The target is a DUF6673 domain-containing protein from *Cellulosilyticum*, and the site considered here is built mostly from helices, with one loop at its edge. It poses a mixed chemical problem. Greasy and aromatic side chains form patches that a binder can cover with its own nonpolar groups, but lysines and arginines lie among and around them, along with a few acidic residues. A binder must bury the first kind of surface without leaving the second kind poorly matched. All structures and binding changes described below were calculated by models; none was observed in an experiment.

Target sequence: MIKVNDVELNFDVMDAVQLENYEAALLKVKNTNPAKGLSASGRIKEQCNVVKTFFDEACGAGTAEALFGDSYNYRTHYEAFESFINMISEETKKEQKAMDERVAKYTLNRAQRRAK

The starting binder was a 64-residue minibinder whose interface came from two helices.

Starting binder sequence: SKEELDEKFEEANEFIKKFEKKLRKKAEESGGGEEAEIEIEEKVPLAKLKNYFIVIRKYIKKNQ

Folding the sequences together gives this model.
Amino acid sequence: MIKVNDVELNFDVMDAVQLENYEAALLKVKNTNPAKGLSASGRIKEQCNVVKTFFDEACGAGTAEALFGDSYNYRTHYEAFESFINMISEETKKEQKAMDERVAKYTLNRAQRRAK
Amino acid sequence: SKEELDEKFEEANEFIKKFEKKLRKKAEESGGGEEAEIEIEEKVPLAKLKNYFIVIRKYIKKNQ
């Protein structure tokens, strides 16, 4: 269960389609090319829209409205983005660690037999 | 000015490019893998938005 700003997000790290959407949405943020010539307020609005698009693509339509309403406060948008990514990163690491421990257990047993 | 913001955003963009390059070099030296790629794909967007936030905040403070 993932909650940001008291909003429960529709995301399961073990769902292949949702994880693919998350990775694609992240890549879009990485590849964003900020417009030139914008004022400070224009840049805040642009980056807030990048975050809004990320959440709607990763978690489904309406997610950004639930999180932010009509707000364009960069701090709240960045903090929500950071919180979500950190939560997903932690869940992904827990799943990978559990798998690695299972594989390491099998590898150790095989090595012990070969070592004589 | 708008030109100053353009310049600072370009500086941030170049920093992020170097940051990603450093992360990928480190991952390659450590044997990499899907785990390292996922971390890079998460860290770079975070750093990008953080650096833009810092640029805007410094600009507003400087020009008030």

In the starting model, binder helix 1 ran past the target's loop and its basic residues. Binder Phe9 packed on target Pro34 and Arg43, binder Asp6 formed a salt bridge with target Arg43, and binder Glu20 formed one with target Lys30. Binder helix 2 covered the greasier ground: binder Pro45, Leu46 and Leu49 lay against a patch that included target Leu26, Val29, Phe81 and Ile85. Each variant below was compared with the reference, meaning the best design up to that point.

## Variant 1: Glu41Leu

This swap, on binder helix 2, was predicted to stabilize the complex, and the variant became the new reference. Glu41 had made only slight contact with target Leu26. Leu41 packed on target Glu23, Leu26 and Leu27. A likely reason is that a nonpolar side chain suits the two target leucines better than a charged one. The gain came despite the loss of two contacts nearby, binder Lys48 with target Lys30 and binder Leu49 with target Val29.

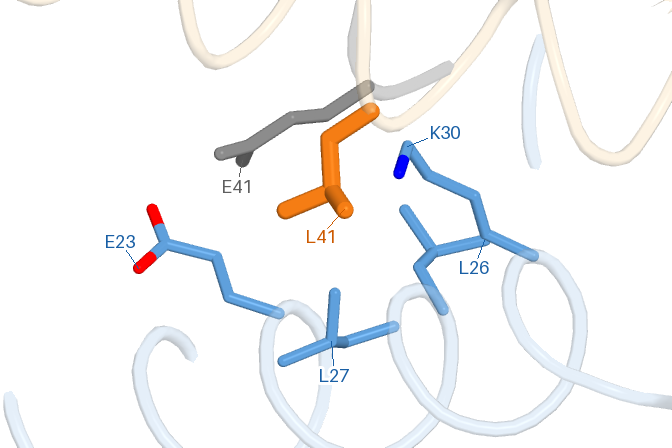
Close-up of Glu41Leu, with the old side chain in gray, the new one in orange and target residues Glu23, Leu26, Leu27 and Lys30 in blue. Here and below, any dashes link polar atoms that lie close in one sampled model; the text follows the consensus of the predictions, so the two can differ.

## Variant 2: Lys2Pro and Pro45Leu

Together, these swaps were predicted to destabilize the complex, so the reference stayed as it was. On helix 1, Lys2 had packed on target Gly37, Leu38 and Ser39; Pro2 kept only Gly37. On helix 2, Leu45 touched the same four residues as Pro45 had: target Leu26, Val29, Lys30 and Phe81. Around it, however, binder Leu41 lost Glu23 and Leu27, and binder Val44 lost Lys30. The pair alone could not show which swap was responsible.

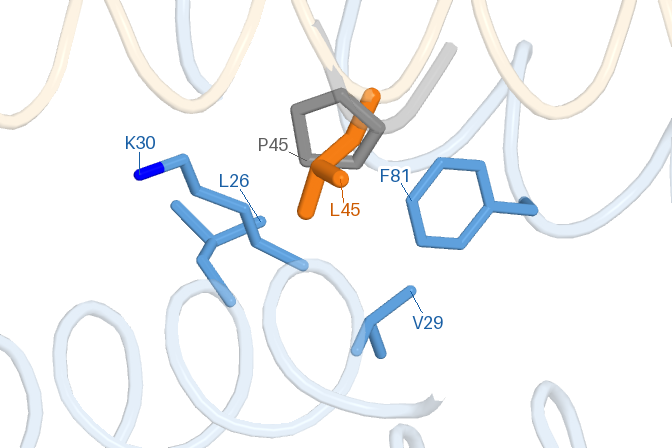
Close-up of Pro45Leu, with target residues Leu26, Val29, Lys30 and Phe81.

## Variant 3: Phe15Tyr

This helix 1 swap was predicted to leave the stability of the complex about the same, and the reference was kept. Neither Phe15 nor Tyr15 had a steady contact with the target. The swap added one hydroxyl group to an aromatic ring, and with no target residue in reach, little change at the interface would be expected.

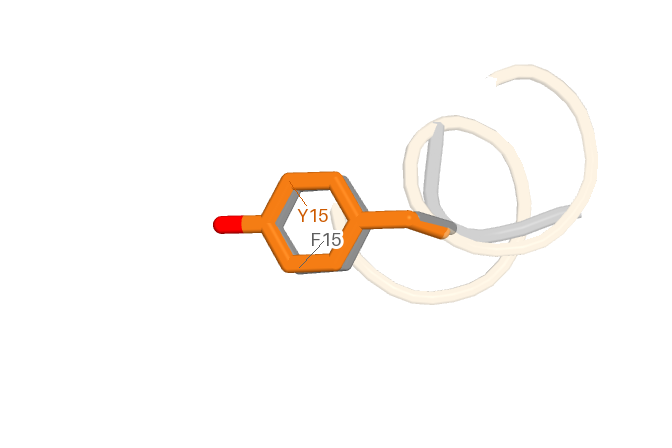
Close-up of Phe15Tyr, where no target residue is close enough to be drawn.

## Variant 4: Leu5Gln and Phe9Trp

This pair on helix 1 was predicted to destabilize the complex strongly, and the reference was retained. Leu5 had packed on target Ala40 and Arg43, whereas Gln5 had no steady contact. Trp9 still packed on target Pro34 and Arg43, just as Phe9 had. Losing a nonpolar contact at position 5 may have contributed, but the larger ring at position 9 was not tested alone, so the blame cannot be divided.

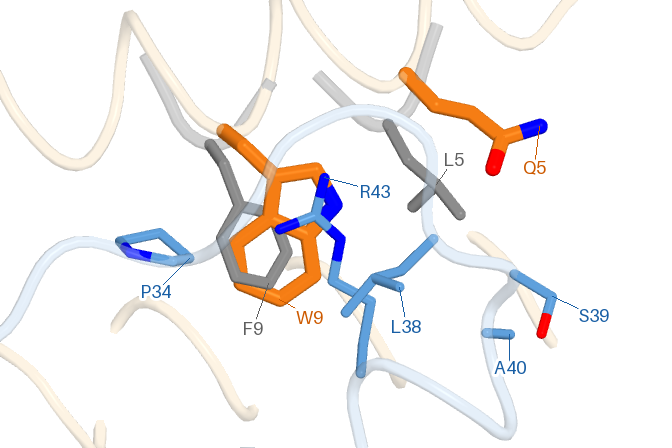
Close-up of Leu5Gln and Phe9Trp, with target residues Pro34, Leu38, Ser39, Ala40 and Arg43.

## Variant 5: Pro45Leu

Made alone, this swap was again predicted to destabilize the complex, and the reference did not change. Leu45 kept all four of proline's contacts, with target Leu26, Val29, Lys30 and Phe81. The losses were at its neighbors: binder Leu41 no longer packed on Glu23 or Leu27, nor binder Val44 on Lys30. Binder Ile38 gained contacts with target Leu19, Tyr22 and Glu23, but these did not make up the difference. The swap was therefore unfavorable in the model even without Lys2Pro, perhaps because the differently shaped leucine disturbed the packing around it.

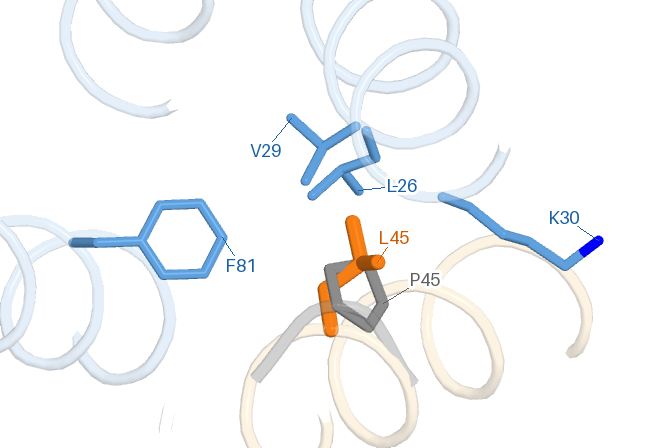
Close-up of Pro45Leu on its own, with target residues Leu26, Val29, Lys30 and Phe81.

## Variant 6: Phe53Asp

The model predicted that this helix 2 swap would destabilize the complex, so the reference remained in place. Phe53 had packed on target Tyr74 and Arg75, while Asp53 touched only Tyr74. Binder Ile56 also lost its contact with Tyr74. Although an acid might seem a natural partner for an arginine, no salt bridge to Arg75 appeared. The likely cost was the exchange of a large nonpolar surface for a small charged one beside an aromatic residue.

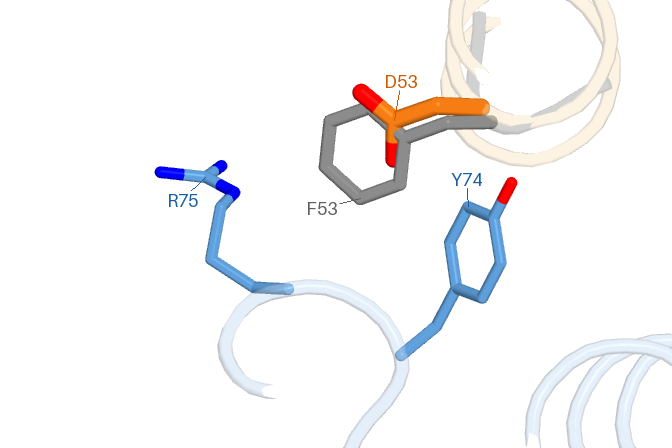
Close-up of Phe53Asp, with target residues Tyr74 and Arg75.

## Variant 7: Glu10Ala

Here the complex was predicted to be about as stable as before, and the reference was not replaced. Glu10, on helix 1, had sat near target Lys36 but by this stage made only a slight contact with it; Ala10 made none. Opposite charges can attract, but so loose a contact probably contributed little. Binder Ile60 gained a contact with target Ala40.

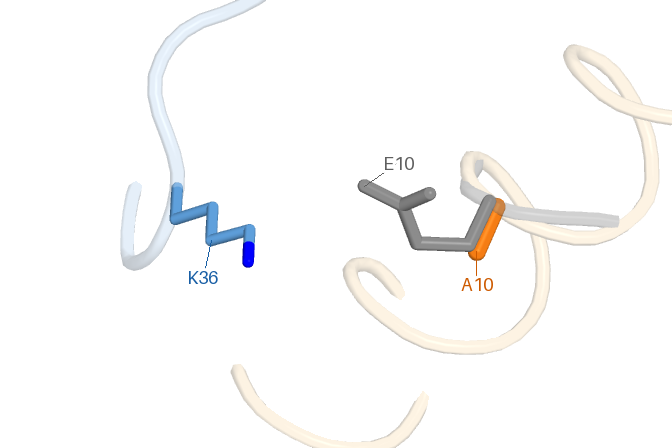
Close-up of Glu10Ala, with target residue Lys36.

## Variant 8: Glu20Lys

This single swap on helix 1 was predicted to destabilize the complex strongly, and the reference was kept. Glu20 had formed a salt bridge with target Lys30. Lys20 would instead bring a positive charge toward that lysine, which binder Arg24 already approached with a like charge. Repulsion is a reasonable inference, but the model did not settle on a reliable placement for this variant, so its new contacts cannot be read.

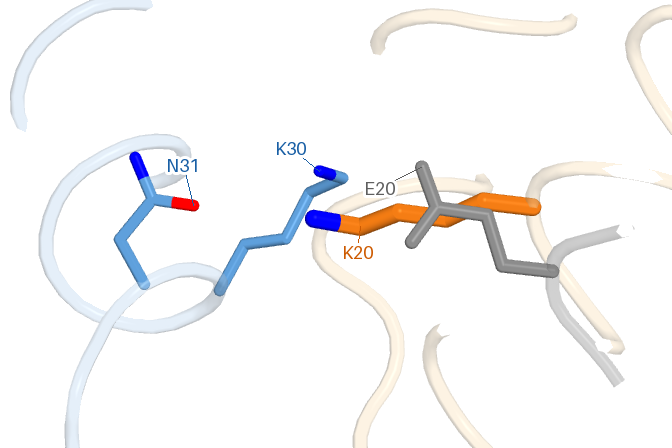
Close-up of Glu20Lys, with the variant laid onto the earlier design's pose near target residues Lys30 and Asn31.

## Variant 9: Leu5Tyr and Tyr59Ala

The two swaps, one on each helix, were together predicted to destabilize the complex; the reference stood. Tyr5 packed on target Ala40 but lost the contact with Arg43 that Leu5 had made. Ala59 was too small to keep Tyr59's contact with the same Ala40. Binder Lys2 also lost Ser39. Less contact around this edge of the site fits the result, though the two contributions cannot be separated.

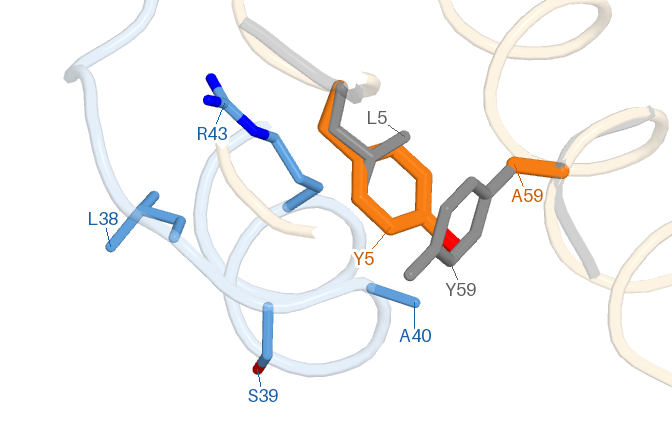
Close-up of Leu5Tyr and Tyr59Ala, with target residues Leu38, Ser39, Ala40 and Arg43.

## Variant 10: Ile38Leu and Glu42Ile

This pair on helix 2 was predicted to make almost no difference to the stability of the complex, and the reference was carried on. Leu38 packed on target Glu23, which Ile38 had only grazed. Glu42 had hydrogen-bonded to target Tyr22 and packed on Ile85; Ile42 gave up that bond for slight contacts with Tyr22, Leu26, Ile85 and Ser89. The polar loss and the nonpolar gains may have offset each other.

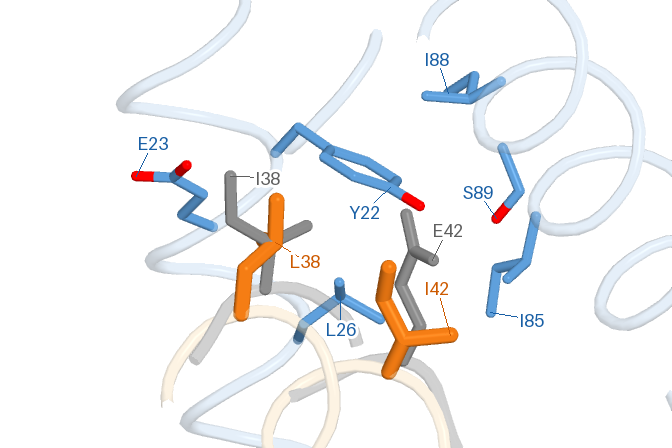
Close-up of Ile38Leu and Glu42Ile, with target residues Tyr22, Glu23, Leu26, Ile85, Ile88 and Ser89.

## Variant 11: Leu46Ile and Phe53Met

Together, these helix 2 swaps were predicted to stabilize the complex, and the variant became the new reference. Ile46 kept Leu46's contacts with target Phe81, Glu82 and Ile85 and added Tyr78. Met53 kept Phe53's contacts with Tyr74 and Arg75 and also added Tyr78. Binder Leu49 regained Val29. Fuller nonpolar cover around Tyr78 is a plausible reason, but neither swap can claim the gain alone.

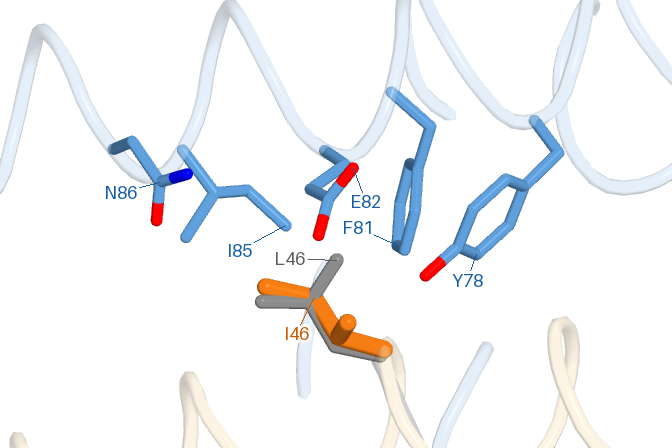
Close-up of Leu46Ile, with target residues Tyr78, Phe81, Glu82, Ile85 and Asn86.

## Variant 12: Lys48Glu and Tyr52Trp

With both swaps on helix 2, the complex was predicted to be destabilized, leaving the reference unchanged. The side chain of Lys48 had hydrogen-bonded to the backbone of target Lys30 and Thr32. Glu48 lost both bonds and merely packed on Lys30. Trp52 kept Tyr52's contacts with target Pro34 and Gln47 but lost Tyr74. The missing hydrogen bonds may have mattered, but the pair does not isolate them.

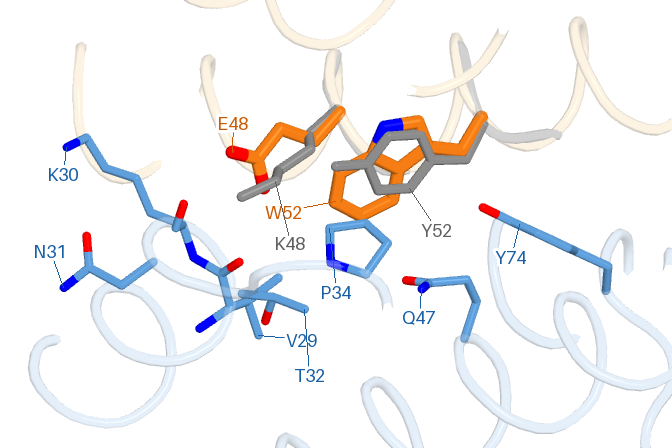
Close-up of Lys48Glu and Tyr52Trp, with target residues Val29, Lys30, Asn31, Thr32, Pro34, Gln47 and Tyr74.

## Variant 13: Glu34Pro

The prediction for this swap was a complex of about the same stability, so the reference was not updated. Position 34 lies at the beginning of helix 2, just after a run of glycines, and neither side chain had a steady contact with the target. Proline is often tolerated in the first turn of a helix, which may be why the change did no evident harm.

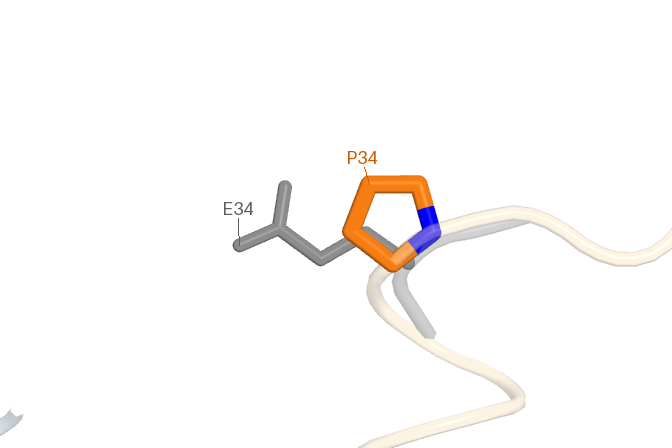
Close-up of Glu34Pro, where no target residue is close enough to be drawn.

## Variant 14: Ile46Ala and Met53Trp

This helix 2 pair was predicted to destabilize the complex, and the reference held. Ala46 made only slight contact with target Tyr78, Phe81 and Ile85 and lost Glu82, all four of which Ile46 had packed on. Trp53 kept Met53's contacts with Tyr74, Arg75 and Tyr78. The shrunken side chain at position 46 is the more visible loss, but an effect of the bulky tryptophan cannot be excluded.

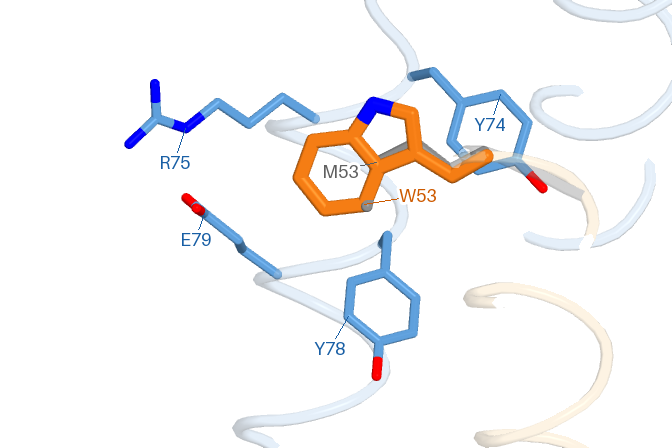
Close-up of Met53Trp, with target residues Tyr74, Arg75, Tyr78 and Glu79.

## Variant 15: Phe9Gln and Tyr59Leu

These swaps, on helix 1 and helix 2, were jointly predicted to destabilize the complex, and the reference was kept. Gln9 still packed on target Pro34 and exchanged Phe9's packing on Arg43 for a hydrogen bond. Leu59 lost Tyr59's contact with Ala40. The new hydrogen bond evidently did not compensate for the changes as a whole, whose separate costs remain unknown.

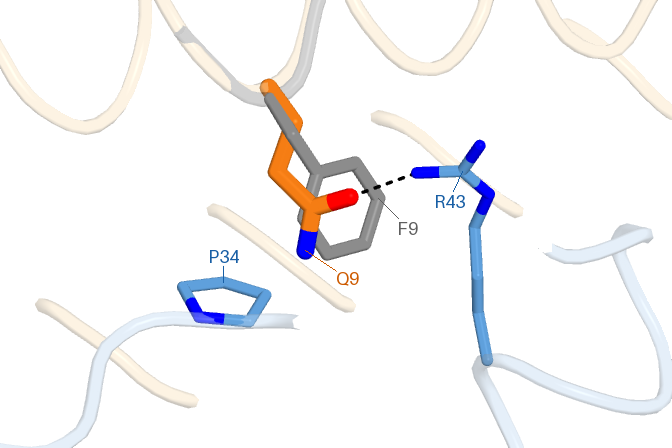
Close-up of Phe9Gln, with target residues Pro34 and Arg43.

## Variant 16: Leu41Phe

This swap was predicted to destabilize the complex, and the reference was left as it was. Phe41 packed on the same target residues as Leu41: Glu23, Leu26 and Leu27. Binder Lys48 even gained a contact with Thr32. The contacts therefore do not explain the loss; the bulk of the ring may have fitted less well.

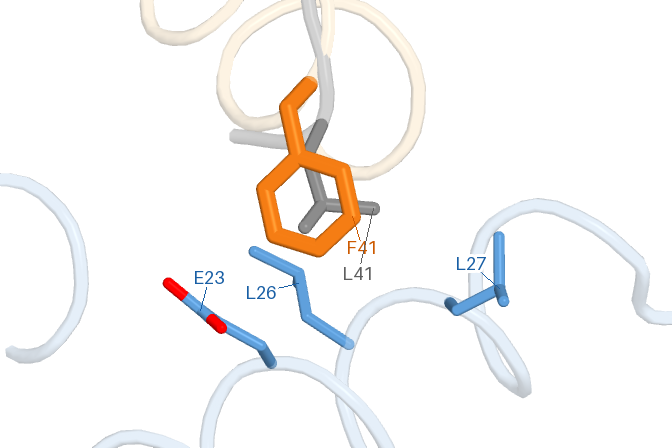
Close-up of Leu41Phe, with target residues Glu23, Leu26 and Leu27.

## Variant 17: Lys2Arg and Ile38Val

For this pair, the complex was predicted to be about equally stable, and the reference was retained. Arg2 kept Lys2's packing on target Gly37, Leu38 and Ser39, and its side chain added a hydrogen bond to the backbone of Gly37. Val38, like Ile38, only grazed Glu23. Both swaps preserved the character of the original side chain, in keeping with the small effect.

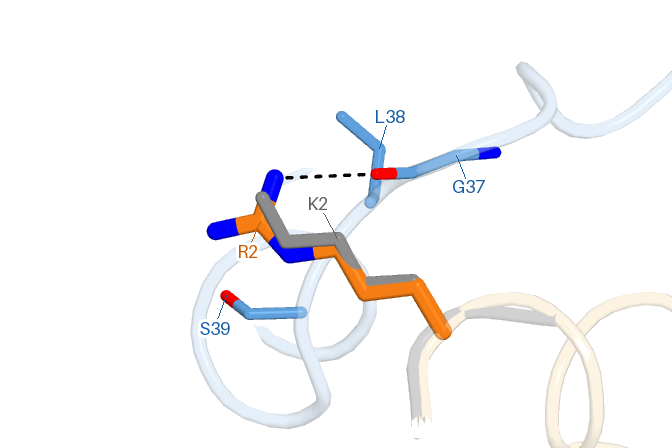
Close-up of Lys2Arg, with target residues Gly37, Leu38 and Ser39.

## Variant 18: Ile60Met

This swap near the end of helix 2 was predicted to change the stability of the complex very little, and it did not displace the reference. Ile60 and Met60 both packed on target Ala40. One nonpolar side chain had replaced another with the same contact.

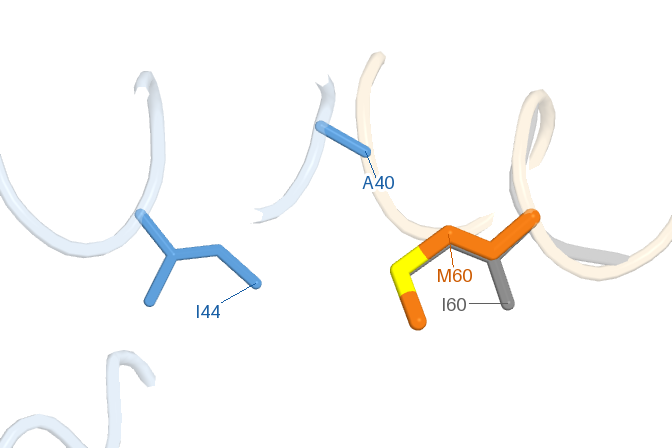
Close-up of Ile60Met, with target residues Ala40 and Ile44.

## What this target wants from a binder

The best design overall was the one reached with Leu46Ile and Phe53Met, which also carried Glu41Leu. It was predicted to bind better than the starting binder.

Final binder sequence: SKEELDEKFEEANEFIKKFEKKLRKKAEESGGGEEAEIEILEKVPIAKLKNYMIVIRKYIKKNQ

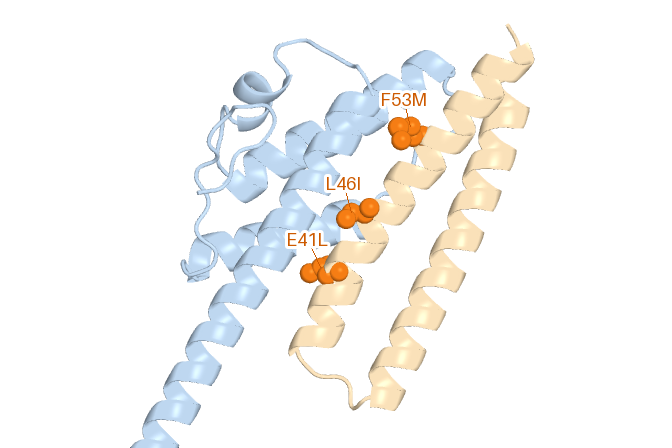
The whole final complex, with the target in pale blue, the binder in pale orange and the side chains that differ from the start shown as orange spheres.

The predictions favor a nonpolar core on binder helix 2. Position 41 favored leucine over both glutamate and phenylalanine, so it appears to need a greasy side chain of moderate size against target Leu26 and Leu27. Position 45 favored proline over leucine, even though both touched the same residues. Positions 46 and 53 did best as isoleucine and methionine, a pairing tested only together, around target Tyr78. Aspartate at 53 was unfavorable on its own, while alanine at 46 and tryptophan at 53 were unfavorable as a pair.

Charge matters most clearly at position 20, where an acidic residue faces target Lys30 and a lysine was strongly disfavored. Lys48 and Tyr52 are best kept, though only their joint replacement was tested. The same caution applies to Leu5, Phe9 and Tyr59, near target Pro34, Ala40 and Arg43: every change there came in a pair, and every such pair was unfavorable.

Other positions look more forgiving. Single swaps at 10, 15, 34 and 60 had little predicted effect, as did the pairs Ile38Leu with Glu42Ile and Lys2Arg with Ile38Val. For this target, the predictions advise filling the greasy patch with side chains that fit, keeping the acid opposite Lys30, and not assuming that a larger side chain or an unchanged set of contacts means a better binder.